# Minibinder variants against the VHS domain of TOM1-like protein 2

The target was the VHS domain of TOM1-like protein 2 from Arabidopsis thaliana.

Target sequence: ATLETLEEPNWGMNMRICAQINNDEFNGTEIVRAIKRKISGKSPVSQRLSLELLEACAMNCEKVFSEVASEKVLDEMVWLIKNGEADSENRKRAFQLIRAWGQSQDLTYLPVFHQTYMSLEGENGLHARGEENS

Starting binder: SRKAEVVRRLREAFSSYVINVYKIRDPDRFVVEFKRNAEQRDDESTFVVIDLNADGSYSLDIDAGGMIRADVDSIDEIIAVIRRVLDARQ

The predicted pose of the binder on its target:
């Protein structure tokens, strides 16, 4: 509900959402589901803002990674990355997040993060050369 | 670290506030939230983004209902700016 009208990244709103998740004022699972839904949609602005919120939550909310894994948010991020019609900056951001999380020693307890990055790295190496040159 | 010293000083100067610290992508930036008490809603609290500039100075972006920006050279000045904002929000 609070995400549907954002036009610009709003660090204040994102930090307030993180605070509300940490204080159980917002349900973390519902927030992650909303993020997933916005990523899978067609609005580049909604995708960008949701990726920014996702990054903020991942950095500041203790259990968000477990919810990201269980709600299959990475599948939607991979879909976005592979979608040549999607906004190029959103595709880059989504890949940067997966790379950071896949390389994190703190996330080894959730193997899907590393596995997702390794799968994309093999494919992205081939696609990145083709896409960047076109 | 510079961040740790700023946070320590803020907790000392604003000991009557509930203070929460948040991370953002840039390691030379972080966010501090000030709540008057545990019952204040997070949509009514004050958030401050603090930049640790390379030259040793600081930049502040304060979300206190409106956006306030300040550039200062010391932690004492950080405290003075934040106190002025918090006192105005009373």
């Amino acid at each position: 509900a609070t995400l549907e009208t954002l036009e610009e990244p709003n660090w204040g709103m994102n930090m307030r959402i993180c605070a509300q998740i940490n204080n159980d004022e917002f349900n973390g699972t519902e927030i992650v589901r909303a993020i997933k839904r916005k990523i899978s949609g067609k609005s580049p602005v909604s995708q960008r803002l949701s990726l920014e919120l996702l990054e903020a939550c991942a950095m500041n909310c203790e259990k968000v990674f477990s919810e990201v894994a269980s709600e299959k948010v990475l599948d939607e991020m991979v879909w976005l990355i592979k979608n040549g019609e999607a906004d190029s900056e959103n595709r880059k951001r989504a890949f940067q997040l997966i790379r950071a999380w896949g390389q994190s020693q703190d996330l080894t307890y959730l193997p899907v993060f590393h596995q997702t990055y390794m799968s994309l790295e093999g494919e992205n190496g081939l696609h990145a050369r083709g896409e960047e040159n076109s | 670290s510079r961040k740790a010293e700023v946070v320590r000083r803020l907790r000392e100067a604003f000991s009557s506030y509930v203070i929460n610290v948040y991370k953002i992508r840039d390691p030379d930036r972080f966010v501090v939230e000030f709540k008057r008490n545990a019952e204040q809603r997070d949509d009514e609290s004050t958030f401050v983004v603090i930049d640790l500039n390379a030259d040793g100075s600081y930049s502040l972006d304060i979300d206190a209902g409106g956006m306030i920006r300040a550039d200062v050279d010391s932690i004492d000045e950080i405290i003075a700016v934040i106190r002025r904002v918090l006192d105005a929000r009373q």

All structures and binding outcomes here are computational predictions, and none has been measured.

Variant 1. The loop mutation R25D left predicted binding about the same, and the starting design remained the parent. Arg25 had formed a salt bridge with target Glu55 while lying near target Arg93. Aspartate paired with Arg93 and lay near Glu55, apparently trading one mix of attraction and repulsion for another.

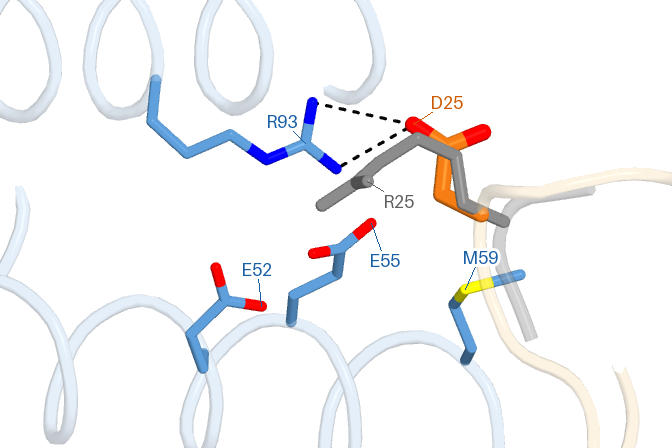
R25D (old side chain gray, new orange) with target Glu52, Glu55, Met59 and Arg93 (blue). These views use one predicted model apiece and draw its polar contacts as dashes; the description keeps to bonds found in a majority of the models.

Variant 2. E33F, in strand 2, was predicted to impair binding severely. Glu33 had only grazed target Ala19, and the variant could not be placed reliably on the target. So slight a contact did not explain the loss.

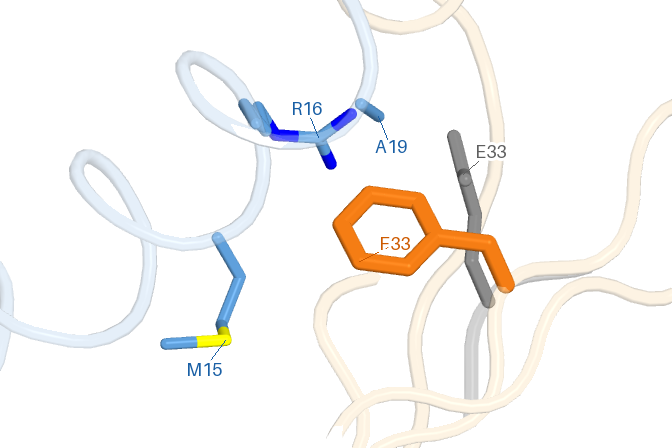
E33F with target Met15, Arg16 and Ala19.

Variant 3. With K23H in a loop, the modelled interface deteriorated. Histidine kept a backbone hydrogen bond with target Asn60 but lost lysine's packing against target Met59. That nonpolar contact may have mattered more than those gained elsewhere.

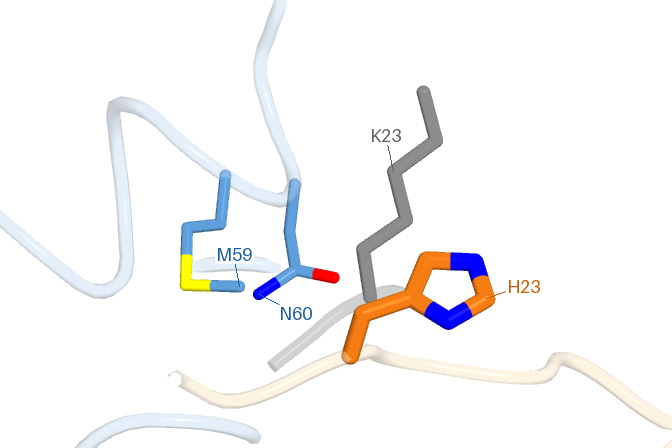
K23H beside target Met59 and Asn60.

Variant 4. F47Y, in strand 3, brought a large predicted loss. Phe47 had rested against target Met15 and Arg16, whereas tyrosine gave no dependable binding mode. The added hydroxyl may have lacked room or a hydrogen-bonding partner.

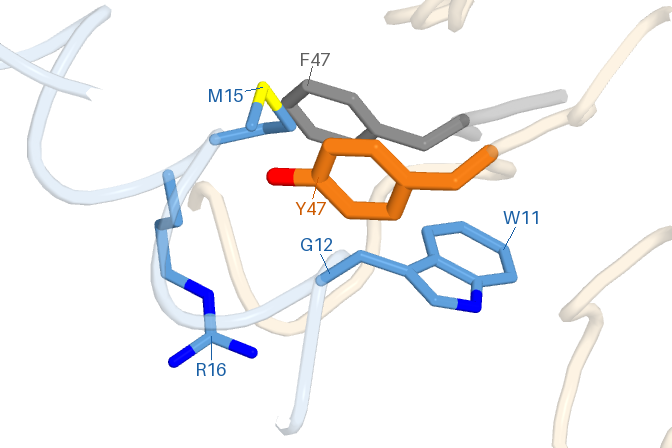
F47Y among target Trp11, Gly12, Met15 and Arg16.

Variant 5. K23I+V31L, in a loop and strand 2, was expected to hurt badly. In the parent, Lys23 lay against target Met59 and Val31 against target Met15. Reshaping either side chain could have spoiled the fit, but the complex was too uncertain to interpret, and neither mutation could be blamed alone.

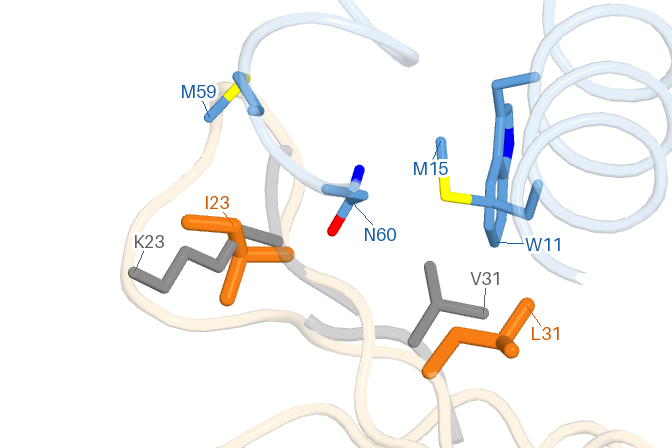
K23I+V31L with target Trp11, Met15, Met59 and Asn60.

Variant 6. D42Q, in a loop, made little difference to predicted binding and was not kept. Glutamine removed a negative charge near target Glu25 and packed against Ala19, Gln20, Asn23 and Glu25. It also gave up aspartate's hydrogen bond to target Asn23, so the effects may have cancelled.

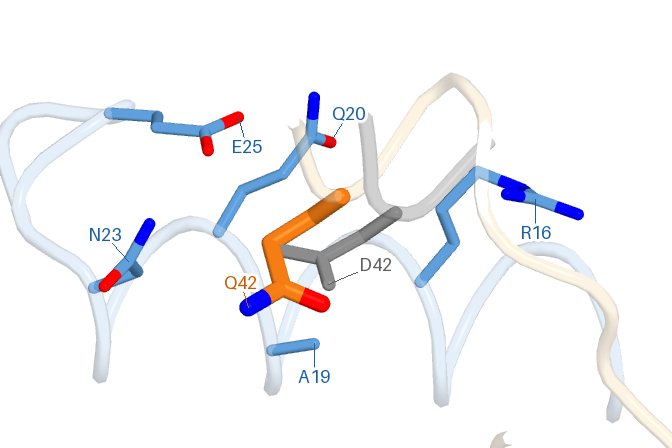
D42Q near target Arg16, Ala19, Gln20, Asn23 and Glu25.

Variant 7. The binder carrying D43E+F47D, in a loop and strand 3, was predicted to bind far worse, with no trustworthy placement. Asp43 had merely brushed target Arg16, while Phe47 had covered Met15 and Arg16. Replacing that ring with a charge was the likelier cause, although the mutations were not separated.

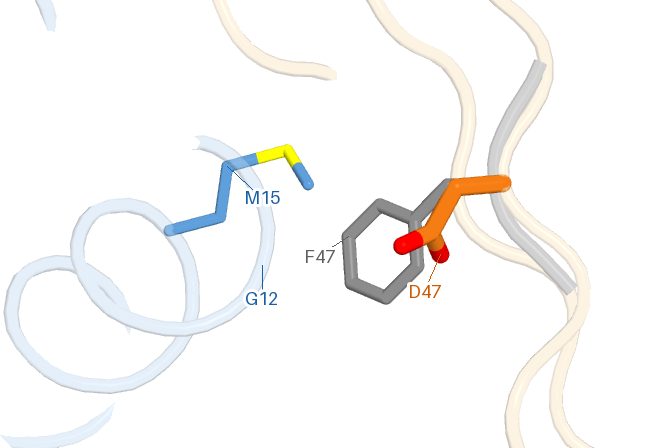
F47D, with the old binder laid onto the new pose, beside target Gly12 and Met15.

Variant 8. D61Q, in strand 4, gave a slight predicted gain, and this variant became the parent. Asp61 had made no consistent contact, whereas glutamine just reached target Glu8 and Trp11. A longer, neutral side chain plausibly suited these acidic and aromatic neighbours better.

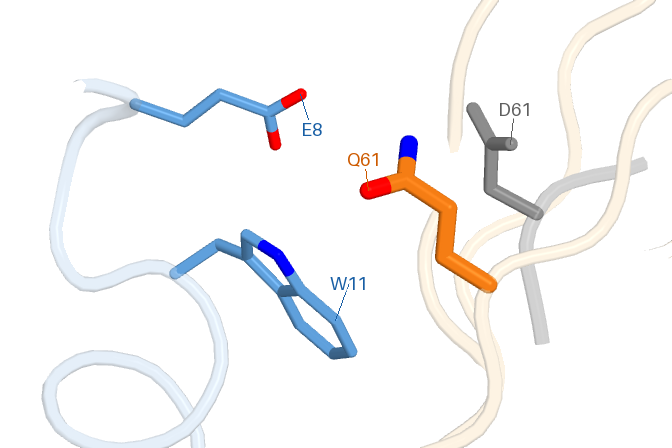
D61Q with target Glu8 and Trp11.

Variant 9. E33W, in strand 2, left predicted binding essentially unchanged and was set aside. Where glutamate had scarcely reached target Ala19, tryptophan lay against Met15, Arg16 and Ala19, but the binder docked differently. Tolerance of this larger ring argued against bulk alone as the explanation for E33F.

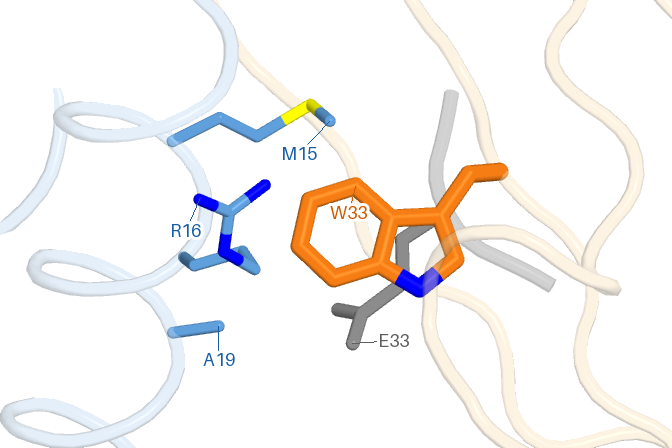
E33W beside target Met15, Arg16 and Ala19.

Variant 10. The loop mutation S45E was predicted to impair binding. A backbone hydrogen bond with target Arg16 gave way to a salt bridge, and the binder shifted. Binder Asp63 lost its own salt bridge to Arg16, and Asp42 lost contacts with target Ala19 and Glu25. The new carboxylate seemingly competed for an arginine that already had a partner.

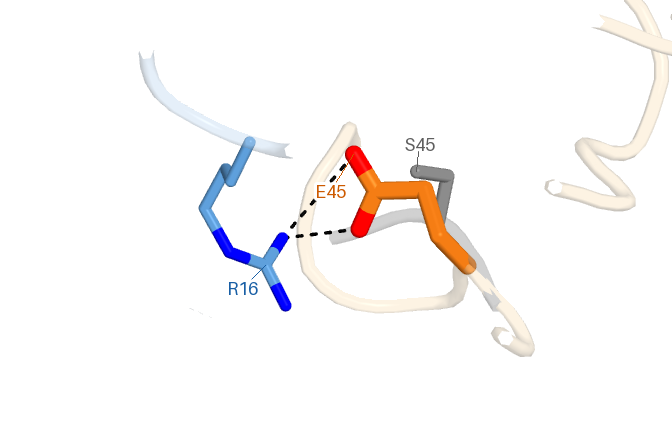
S45E with target Arg16.

Variant 11. Y22L, in strand 1, was expected to hurt greatly. Tyr22 had spanned target Met15, Cys18, Ala19 and Asn60, and with leucine no convincing complex emerged. A smaller, branched side chain probably could not replace the broad face of the ring.

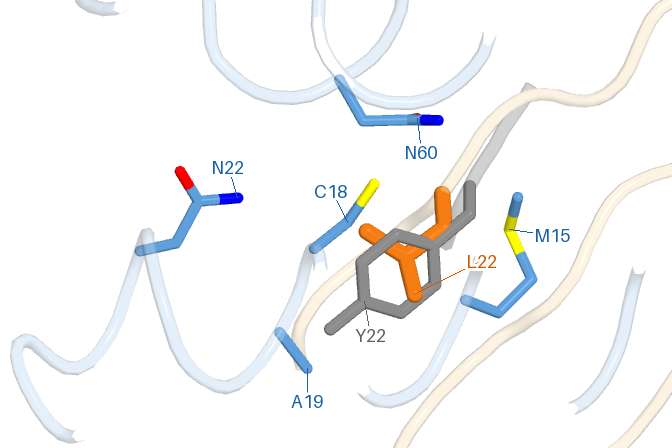
Y22L among target Met15, Cys18, Ala19, Asn22 and Asn60.

Variant 12. With R41P+V49L, in a loop and strand 3, the modelled interface improved greatly, and both mutations joined D61Q in the parent. Proline largely gave up arginine's contact with target Glu25. Leucine, like valine, touched target Trp11, but binder Phe47 now packed against that indole too, and Gln61 hydrogen-bonded to it. This suggested a snugger fit around Trp11, though this variant alone could not apportion the credit.

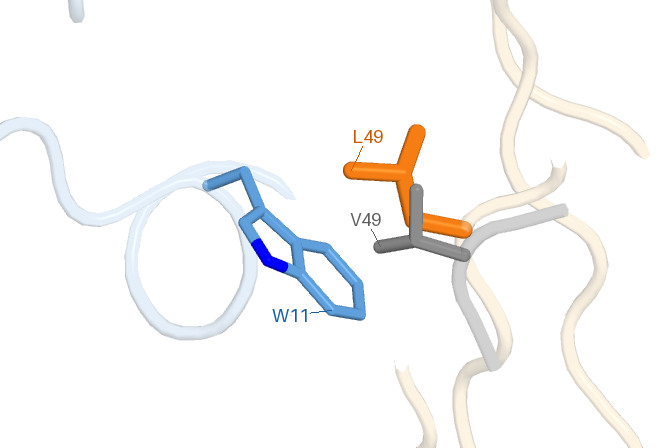
V49L beside target Trp11.

Variant 13. V31I, in strand 2, produced a slight predicted loss. Both side chains met target Trp11 and Met15, but binder Phe47 lost contact with target Ala19. The extra carbon may have nudged an already close-fitting patch apart.

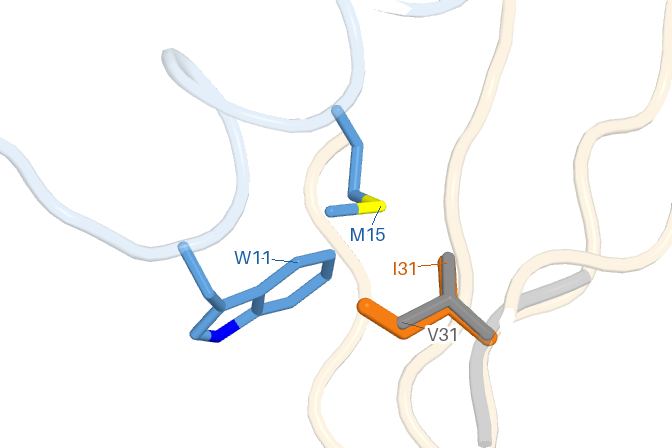
V31I with target Trp11 and Met15.

Variant 14. The loop mutations I24F+D43R were expected neither to help nor to hurt, and the parent stood. Phe24 reached target Trp11 and Met15, where isoleucine had only skimmed Met59, and Arg43 formed a salt bridge with target Glu25. Losses may have offset these additions: binder Arg25 no longer packed against target Glu55, and Asp63 lost a backbone hydrogen bond with target Arg16.

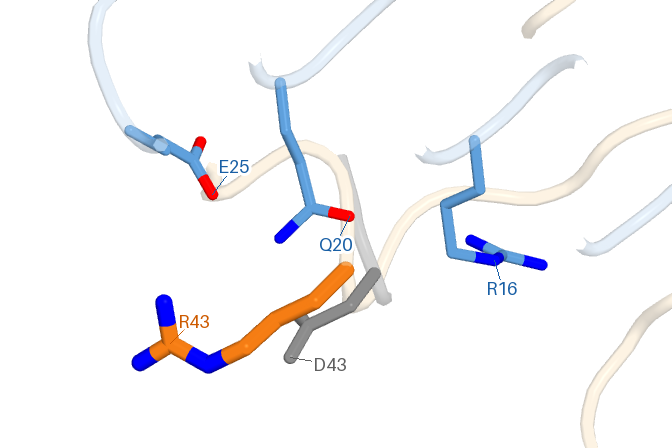
D43R near target Arg16, Gln20 and Glu25.

Variant 15. L49V, which restored valine in strand 3 while retaining Pro41, was predicted to impair binding sharply. Valine still touched target Trp11, but binder Gln61 lost its hydrogen bond to that residue and Phe47 withdrew from target Ala19. By isolating position 49, this variant pointed to leucine's longer reach as the main source of the predicted gain in variant 12.

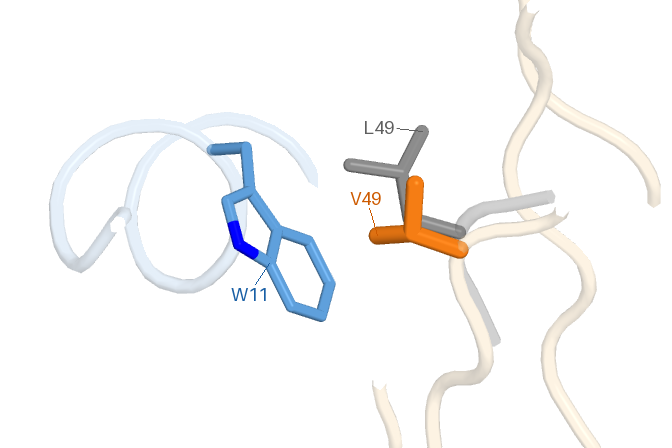
L49V beside target Trp11.

Variant 16. D42V, in a loop, was predicted to improve binding slightly and was carried forward. Valine preserved the backbone hydrogen bonds with target Arg16 and Glu25, added packing against Arg16 and Gln20, and removed the like charge near Glu25. Binder Lys35 took over hydrogen bonding to target Asn23. Since glutamine had also removed the charge, to little effect in an earlier parent, valine's compact shape may have contributed.

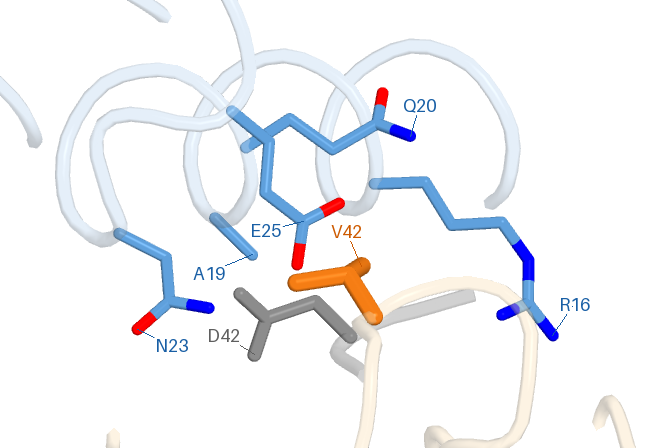
D42V with target Arg16, Ala19, Gln20, Asn23 and Glu25.

The best design overall carried R41P+D42V+V49L+D61Q. Its interface was modelled with confidence, and it was predicted to bind far better than the starting binder.

Final binder: SRKAEVVRRLREAFSSYVINVYKIRDPDRFVVEFKRNAEQPVDESTFVLIDLNADGSYSLQIDAGGMIRADVDSIDEIIAVIRRVLDARQ

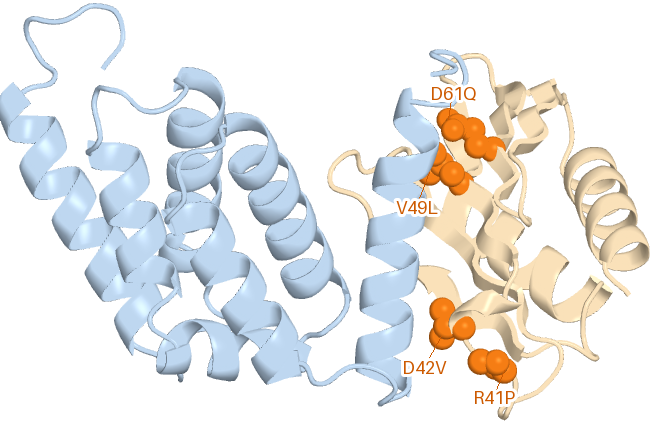
The final complex, with the target pale blue, the binder pale orange and the side chains that differ from the start as orange spheres.

Against this target, the predictions favored a closely fitted nonpolar surface over the helix bearing Trp11, Met15 and Ala19. On the binder, that meant aromatic Tyr22 and Phe47, compact Val31 and leucine rather than valine at position 49, with neutral Gln61 hydrogen-bonding to target Trp11. Around this core, the favored arrangement had binder Lys23 against target Met59, Asp63 paired with target Arg16, and a small, uncharged side chain at position 42 near target Glu25.

The predictions disfavored a hydroxyl, and probably a charge, at binder position 47, along with leucine at 22, histidine at 23, phenylalanine at 33, extra bulk at 31 and a competing acid at 45. New salt bridges or aromatic contacts brought no predicted benefit when they displaced existing interactions or moved the binder.